# Mutating a nanobody against a DUF433 domain-containing protein

The target is a bacterial DUF433 domain-containing protein.

Target sequence: MGATTVKHIKHPYVSFSPKISRGAPVITGTRVRVTDVAIEYDRLGFSPDQIVEAHPHLTLEAVHDALSYYYENRVSLDQKIRKEKDFIKKLSSKSTSFLKKALG

Starting nanobody, numbered sequentially rather than by an antibody scheme: QVQLVESGGGVVQPGRSLRLSCAASGFTGIIYFVGWYRQAPGKQRELVASIFLAYDIINYADSVKGRFTISRDNSKNTMYLQMNSLKPEDTAVYYCATDSVTRRKVYDYWGQGTQVTVSS

Predicted structure:
Amino acid sequence: MGATTVKHIKHPYVSFSPKISRGAPVITGTRVRVTDVAIEYDRLGFSPDQIVEAHPHLTLEAVHDALSYYYENRVSLDQKIRKEKDFIKKLSSKSTSFLKKALG
Amino acid sequence: QVQLVESGGGVVQPGRSLRLSCAASGFTGIIYFVGWYRQAPGKQRELVASIFLAYDIINYADSVKGRFTISRDNSKNTMYLQMNSLKPEDTAVYYCATDSVTRRKVYDYWGQGTQVTVSS
Repeated sequence: MGATTVKHIKHPYVSFSPKISRGAPVITGTRVRVTDVAIEYDRLGFSPDQIVEAHPHLTLEAVHDALSYYYENRVSLDQKIRKEKDFIKKLSSKSTSFLKKALG
Repeated sequence: QVQLVESGGGVVQPGRSLRLSCAASGFTGIIYFVGWYRQAPGKQRELVASIFLAYDIINYADSVKGRFTISRDNSKNTMYLQMNSLKPEDTAVYYCATDSVTRRKVYDYWGQGTQVTVSS
């Protein structure tokens, strides 16, 4: 009687490429970063259904897999989000508003 | 169909306060930026206050810092501009504006505007 081995299923919908977002984790087959999903869910308060609706090539399983990956790696990914916030804050203080360009 | 509806404008004396509201409806995408702009007669439209929602970054025009406060209520899908210590120079049509990401495109949306007149 052999023991049944339960294999840990990695995140099948999360992938990395040096050529995409400098190797940041993305949803497989897309340029949507795991941190993009985390921001939309945790900080903007959108449900996974609403996230899928806004991004036509995403699935619920991919969104949930990205969120799972985010929580497993939260310390490092939150640091990347904070660095991005600091960069955007510097840019927004030096640039015209995004809507002023549209009126242009 | 996306709509932004401003309200709360009016005629007030200098030094008084008004609160503008911007109710958003019909959005199916993700909203990353919200803002208030104003346009006085004969002048270009200028940014008054904005929130980059993804990072909670708030910016104000120098002319309104310390007097105006932008805020929002996620539960009502509403953005506000509290305008204190109003001056005649604040007289303008005030517009709320937002962007939205839908189907990988960014769309800019504007309300119809609400008139604010500050005069003695």

Every structure and outcome here reflects a computational prediction of the interface, and none comes from an experiment.

## Candidate 1: Y55I + I57W

Both mutations lie in the binder's CDR2. Tyr55 rests against target Ile39, Ile81, Glu84, Lys85 and Ile88, and hydrogen-bonds to Glu84 and the Lys85 backbone. Binder Ile57 lies against target Lys85, Ile88 and Lys89.

Predicted affinity falls sharply, and the starting design remains the current lead. The complex cannot be modelled reliably. Isoleucine lacks tyrosine's ring and hydroxyl, and tryptophan may crowd the target helix, so either mutation could be responsible.

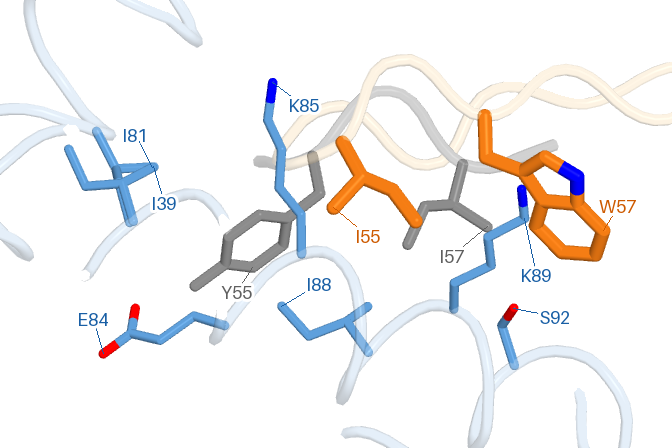
Y55I + I57W near target Ile39, Glu84, Lys85 and Ile88, with old side chains in gray, new ones in orange and target residues in blue. In every panel, a dashed line is a polar contact in that particular model; the text goes by what most predictions agree on, which may be fewer bonds.

## Candidate 2: I30G + I57L

Ile30 in CDR1 contacts target Glu40, Phe46 and Ala54. Binder Ile57, beside target Lys85, Ile88 and Lys89, becomes its isomer leucine.

The calculation disfavors the pair and finds no dependable binding geometry. Glycine probably gives up useful nonpolar surface, although leucine's different branching may also matter.

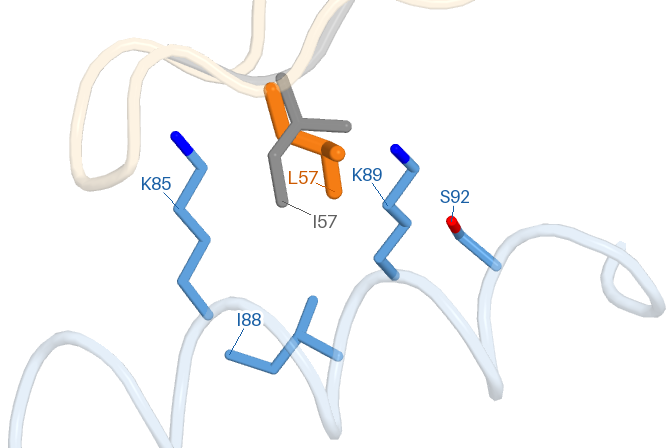
I57L beside target Lys85, Ile88, Lys89 and Ser92.

## Candidate 3: L53S

Leu53 in CDR2, which only grazes target Leu44, becomes a small polar serine.

The mutation is predicted to be tolerated, with essentially no change, and is not carried forward. Serine keeps the same marginal contact, suggesting that leucine's bulk contributes little here. Elsewhere, binder Asp99 meets target Leu99 and binder Arg104 forms a salt bridge with target Asp36, without net benefit.

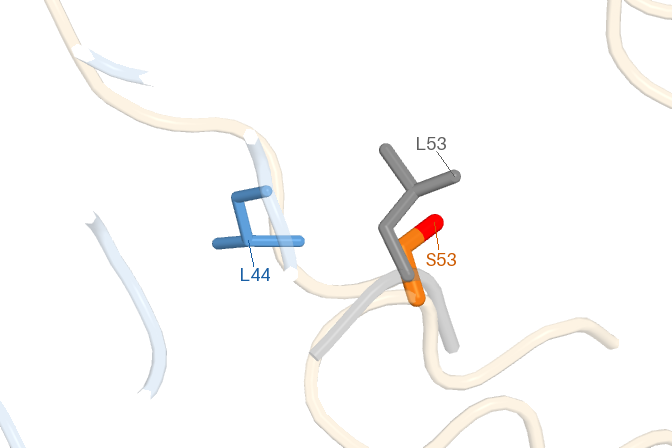
L53S next to target Leu44.

## Candidate 4: I31T + F52Y + T102L

Ile31 in CDR1 brushes target Leu44 and Phe46, Phe52 in CDR2 sits against target Ile88, and Thr102 in CDR3 just reaches target Ala54.

The modelled interaction gets stronger, and all three mutations enter the current lead. Binder Thr31 and Tyr52 keep their predecessors' contacts, while Leu102 settles against target Glu53. Binder Arg104 gains a hydrogen bond between its backbone and that of target Ala54, and binder Asn59 loses its bond to target Ser92. Leucine may help by covering the nonpolar stem of the glutamate, but its share of the gain is not isolated.

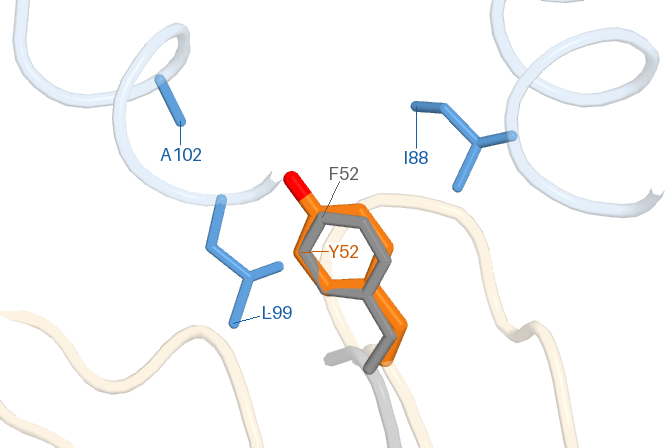
F52Y with target Ile88, Leu99 and Ala102.

## Candidate 5: V101Y

Val101 in CDR3 makes only glancing contact with target Ala54, His55 and Leu103.

Tyrosine is predicted to be advantageous and joins the current lead. It lies against target Ala54 and His55. The gain belongs to this single mutation, probably because a long, flat ring covers surface that the short, branched valine can hardly reach.

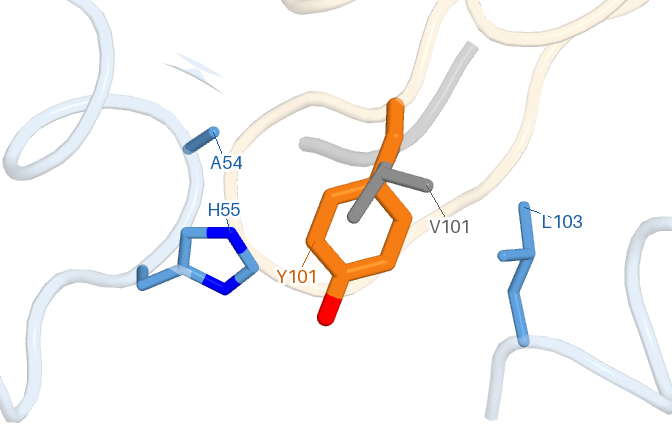
V101Y with target Ala54, His55 and Leu103.

## Candidate 6: Y52H + L53I

In the current lead, CDR2 residue Tyr52 contacts target Ile88 and Leu99, while its neighbor Leu53 skims target Leu44.

The pair is predicted to be severely damaging. Binder Ile53 fits more closely against target Leu44, but His52 retains only a faint touch on target Ile88. Binder Ile30 also loses target Ile51, and binder Tyr101 loses target Ala54. Since position 53 tolerates serine, the likelier cause is the smaller, more polar histidine facing aliphatic side chains, though isoleucine's branching could contribute.

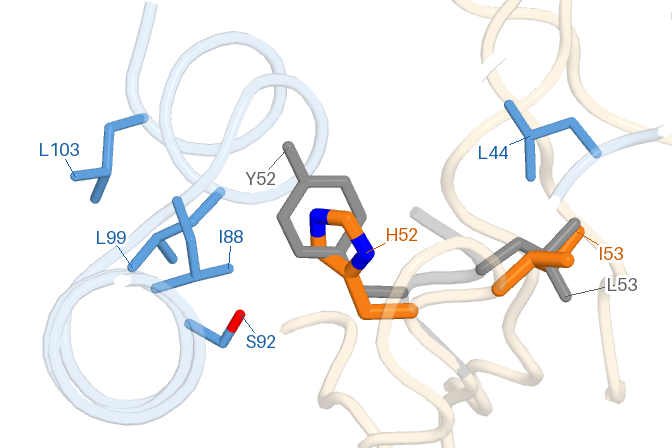
Y52H + L53I with target Leu44, Ile88 and Leu99.

## Candidate 7: G29R + Y101R

Arginine replaces both Gly29 in CDR1, at the edge of target Phe46, and Tyr101 in CDR3, which covers target Ala54 and His55.

The modelled interaction gets much weaker. The binder shifts position, and neither arginine finds a lasting partner. Binder Leu102 leaves target Glu53, and binder Arg104 loses its backbone bond to target Ala54. A flexible, charged chain may be a poor substitute for the ring, and position 29 may have little room.

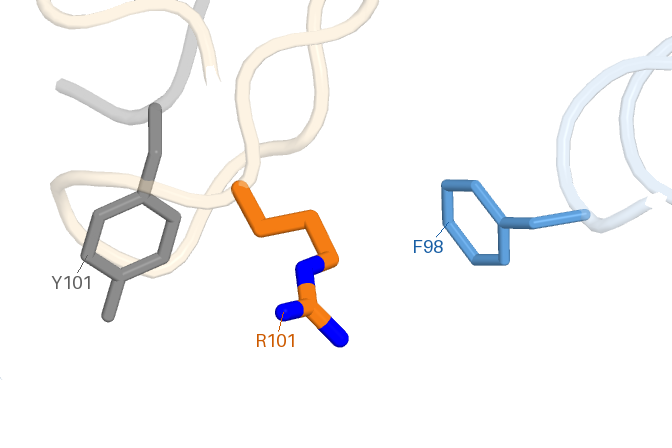
Y101R with target Phe98, the old binder superimposed on the new pose.

## Candidate 8: I57Y + Y101N

Binder Ile57, against target Lys85, Ile88 and Lys89, becomes aromatic. Binder Tyr101, against target Ala54 and His55, becomes a short amide.

The calculation strongly disfavors this candidate and gives no trustworthy placement to examine. Plausibly, asparagine covers too little surface, or tyrosine is too broad for the space isoleucine occupies.

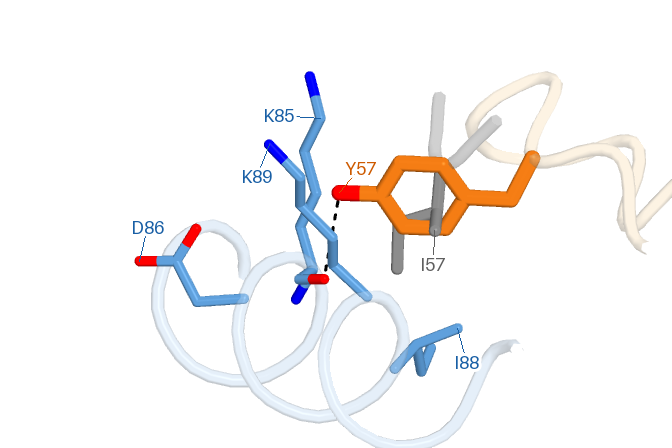
I57Y beside target Lys85, Asp86, Ile88 and Lys89.

## Candidate 9: T31S + Y55V

Binder Thr31 lightly touches target Leu44 and Phe46. Binder Tyr55 sits among target Ile39, Ile81 and Ile88 and hydrogen-bonds to Glu84 and the Lys85 backbone.

Predicted affinity drops steeply, and the binding geometry becomes uncertain. Removing a methyl group at position 31 seems the milder change. Valine at 55, like isoleucine earlier, probably cannot replace a residue that combines long reach with a polar tip.

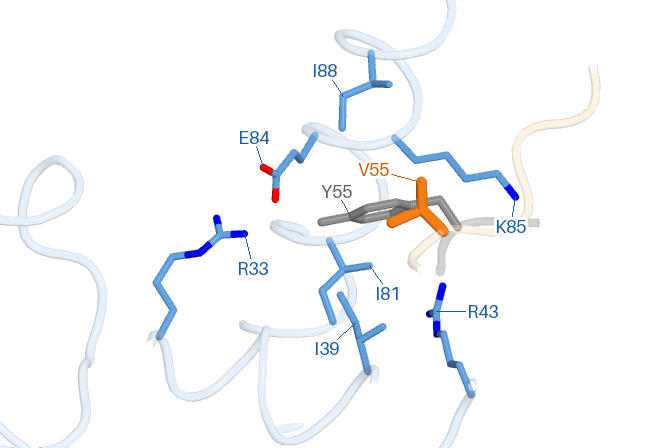
Y55V among target Ile39, Ile81, Glu84, Lys85 and Ile88.

## Candidate 10: F33H + D108V

Phe33 in CDR1 leans on target Leu99, and Asp108 in CDR3 forms a salt bridge with target Lys100.

The calculation favors the pair, and both mutations pass into the current lead. Binder His33 now meets target Phe98, and Val108 meets target Ala102. The salt bridge is gone, as is the backbone bond from binder Arg104 to target Ala54. Close packing on this C-terminal helix may be worth more than a charge pair that competes with water, although neither mutation can be credited alone.

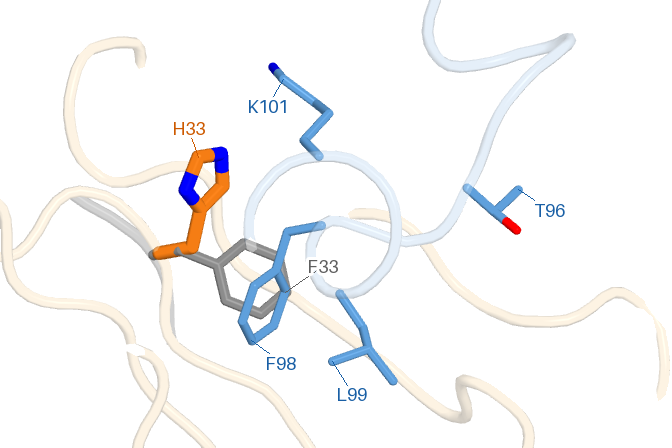
F33H with target Thr96, Phe98, Leu99 and Lys101.

## Candidate 11: I30P

Ile30 in CDR1 now nestles among target Glu40, Phe46, Ile51 and Ala54.

Proline is predicted to be highly damaging. Of those target partners, only Phe46 remains. The compact ring probably cannot fill the space that isoleucine does, and its restricted backbone may also distort the loop.

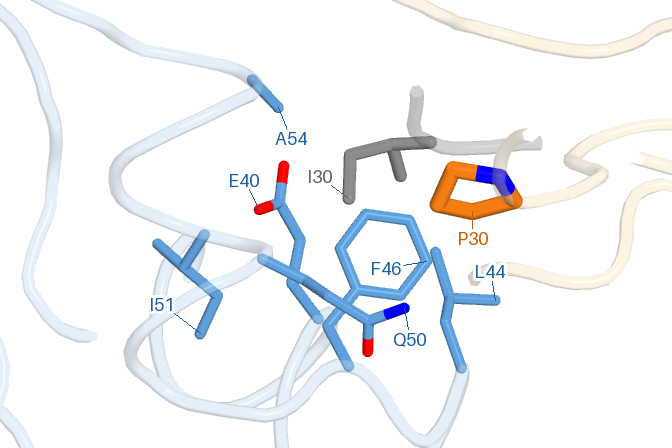
I30P among target Glu40, Phe46, Ile51 and Ala54.

## Candidate 12: G29I + A54I

Two small binder residues become isoleucine. Gly29 borders target Phe46, and the binder's own Ala54, in CDR2, grazes target Ile39, Arg43 and Leu44.

The modelled interaction weakens greatly, and no well-defined complex emerges. Light contact need not mean spare room: either site may need a small residue, and glycine may permit a backbone shape that isoleucine resists.

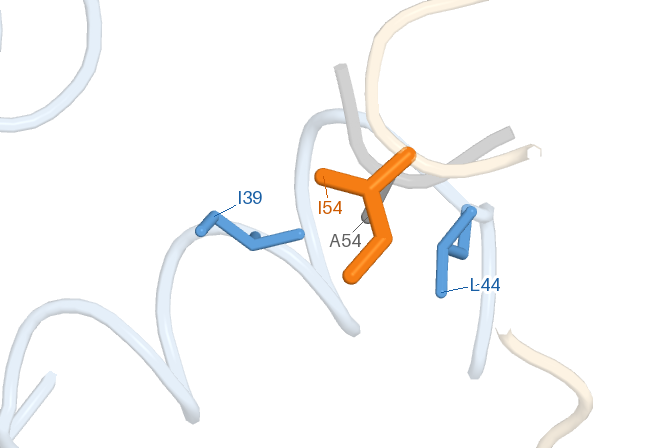
A54I near target Ile39 and Leu44.

## Candidate 13: Y32L + L102R

Tyr32 in CDR1 hydrogen-bonds to target Glu40 and lies against both it and Leu44. Leu102 in CDR3 covers target Glu53 and Ala54.

Predicted affinity falls far below that of the current lead. Binder Leu32 only brushes target Leu44, and Arg102 only brushes target Ala54, forming no salt bridge with Glu53. Binder Tyr55 loses its bond to target Glu84, and Tyr101 loses its hold on target Ala54 and His55. The local losses appear to loosen all three binding loops.

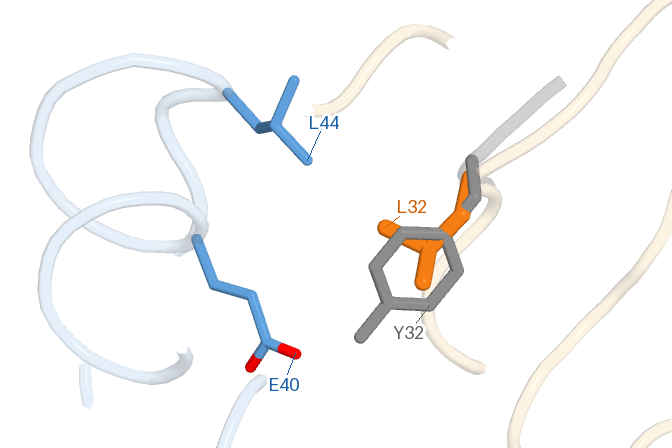
Y32L with target Glu40 and Leu44.

## Candidate 14: G29M + L53A + A54V

All three binder residues make marginal contacts: Gly29 with target Phe46, Leu53 with target Leu44, and Ala54 with target Ile39, Arg43 and Leu44.

The combination is heavily disfavored by the calculation, which cannot place the binder with confidence. Because a smaller residue is tolerated at 53, enlargement at 29 or 54 is the more plausible cause, as in candidate 12.

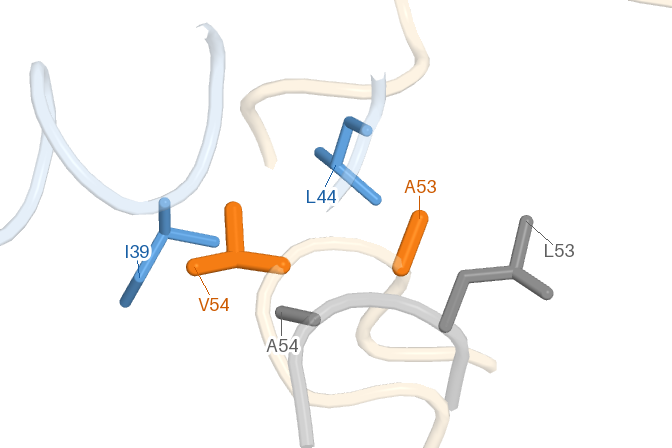
L53A + A54V near target Ile39 and Leu44.

## Candidate 15: T31V + Y32K + S50V

Binder Thr31 skims target Leu44 and Phe46, while Tyr32 bonds to target Glu40 and contacts Leu44. Ser50 in CDR2 has no consistent target partner.

Predicted affinity falls. Binder Lys32 forms a salt bridge with target Glu40, Val31 keeps the light contacts, and Val50 just reaches target Leu99. Binder Asn59 hydrogen-bonds to target Ser92 again, as does binder Arg104 to target Ala54, but Tyr55 loses target Ile81. The added polar contacts apparently do not repay the lost aromatic packing, though the valines may also carry a cost.

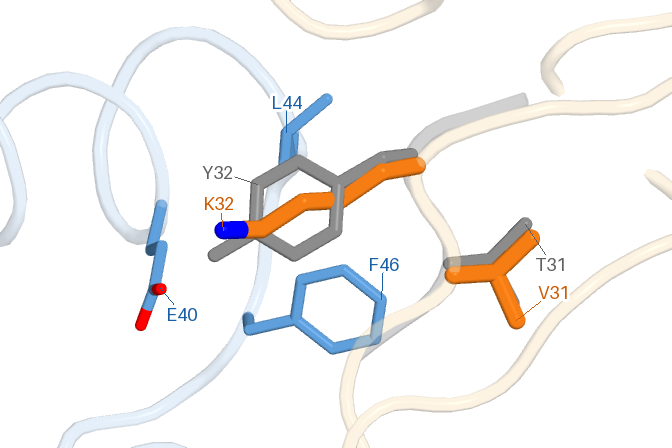
T31V + Y32K with target Glu40, Leu44 and Phe46.

## Candidate 16: I30P + Y101I

Binder Ile30 contacts target Glu40, Phe46, Ile51 and Ala54, and binder Tyr101 contacts target Ala54 and His55.

The modelled interaction becomes far weaker. Pro30 keeps only target Phe46 and Ala54, while Ile101 scarcely reaches that alanine. New contacts from framework Tyr37 and Trp110 to target Leu103 do not compensate. Proline alone could explain the result, but isoleucine at 101 also seems to share valine's limited reach.

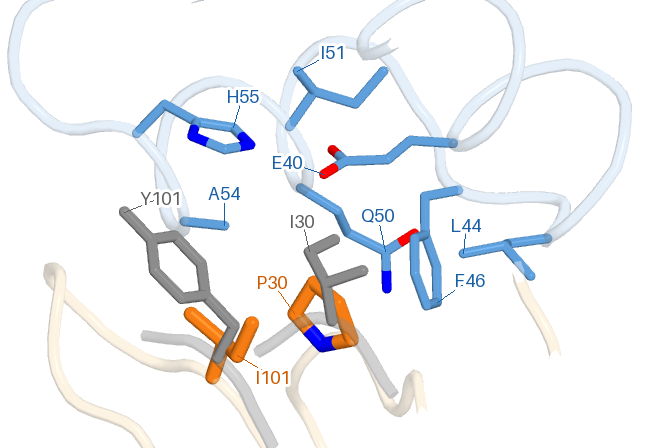
I30P + Y101I with target Glu40, Phe46, Ile51, Ala54 and His55.

## Candidate 17: G35M + I57H + L102Y

Gly35 in CDR1 lies at the fringe of target Phe98. Binder Ile57 contacts target Lys85, Ile88 and Lys89, and binder Leu102 contacts target Glu53 and Ala54.

The set is predicted to be very damaging. Met35 reaches target Leu99 and Leu103, His57 keeps its site's partners and bonds to the target Lys85 backbone, and Tyr102 preserves leucine's contacts. Binder His33 gains target Leu99, while Tyr55 loses its bond to the Lys85 backbone. These mostly added contacts do not explain so large a loss.

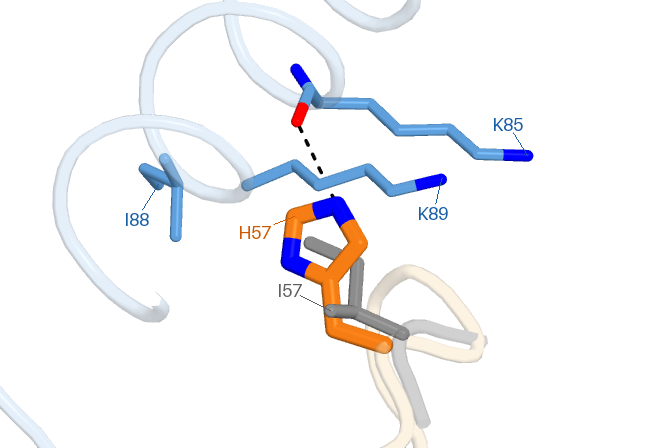
I57H beside target Lys85, Ile88 and Lys89.

## Candidate 18: T31I + Y101I + V108E

Binder Thr31, near target Leu44 and Phe46, reverts to isoleucine. In CDR3, Tyr101 covers target Ala54 and His55, and Val108 touches target Ala102.

Predicted affinity falls a long way, with no reliable structure to interpret. Losing the ring at 101 is a likely contributor, as is putting a charge where valine makes a nonpolar contact.

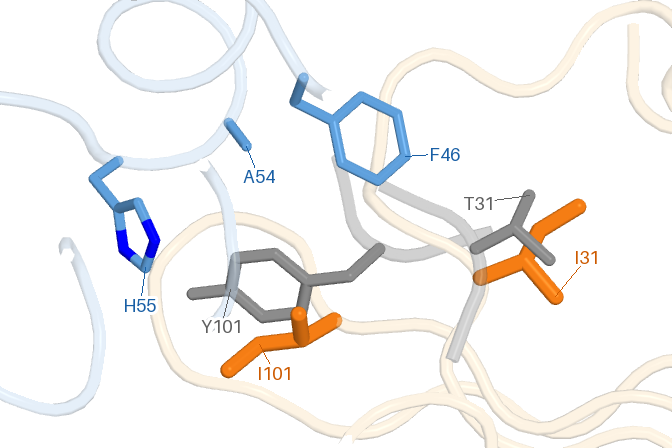
T31I + Y101I with target Phe46, Ala54 and His55.

## Candidate 19: I57E + V106I

Binder Ile57 spans target Lys85, Ile88 and Lys89, whereas Val106 in CDR3 makes no persistent contact.

The calculation strongly disfavors the pair. Glu57 stays against both target lysines but forms no salt bridge and loses Ile88, while Ile106 merely grazes target Lys101. Despite its positive charges, this helix face seems to prefer a nonpolar partner for its isoleucine and the lysines' hydrocarbon stems.

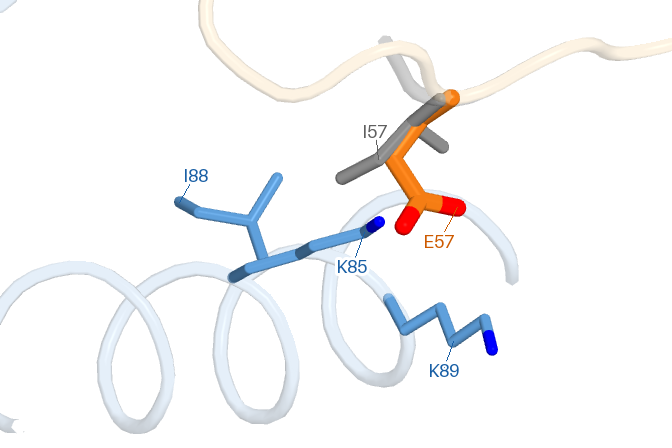
I57E beside target Lys85, Ile88 and Lys89.

## The resulting design: I31T + F33H + F52Y + V101Y + T102L + D108V

Candidate 10 is the best overall and includes the mutations of candidates 4 and 5. Its predicted interaction is much stronger than that of the starting design, although the interface is modelled with only moderate confidence.

Final sequence: QVQLVESGGGVVQPGRSLRLSCAASGFTGITYHVGWYRQAPGKQRELVASIYLAYDIINYADSVKGRFTISRDNSKNTMYLQMNSLKPEDTAVYYCATDSYLRRKVYVYWGQGTQVTVSS

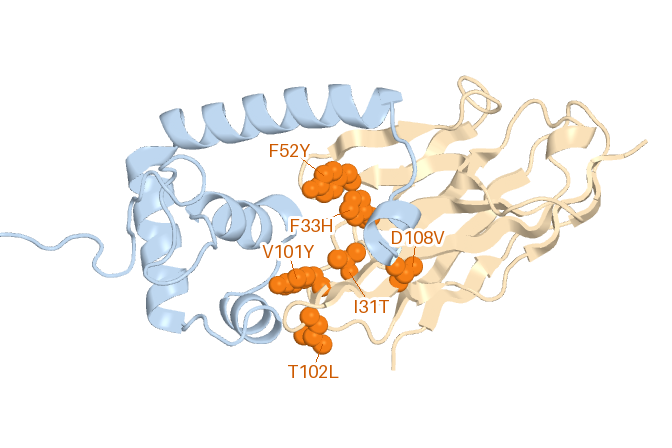
The whole final complex, with the target in pale blue, the binder in pale orange and side chains that differ from the start as orange spheres.

## What this target wants from a binder

The predictions favor aromatic and aliphatic packing, supported by a few hydrogen bonds. In CDR2, Tyr55 supplies both, with its ring among target Ile39, Ile81 and Ile88 and bonds to Glu84 and Lys85. Binder Tyr52 and Ile57 add further cover for target Ile88. In CDR1, the favored residues are isoleucine at 30, against target Phe46 and Ile51, and tyrosine at 32, against target Glu40 and Leu44.

In CDR3, the predictions favor tyrosine at 101 and leucine at 102 over target Glu53, Ala54 and His55, alongside a backbone hydrogen bond from binder Arg103 to target Ala54. The target's C-terminal Phe98, Leu99 and Ala102 are met by rings and small nonpolar side chains: binder His33, Ala97 and Val108, and framework Tyr37 and Trp110.

The calculation disfavors proline at binder position 30, along with candidates that remove tyrosine at 32, 55 or 101, put histidine at 52, replace Ile57, or enlarge Gly29 and Ala54. Only the preferences at 30 and 101 rest on single mutations, so the others are less certain. Trading a well-packed side chain for a charge is disfavored in every combination tried, even when an opposite charge lies nearby on the target.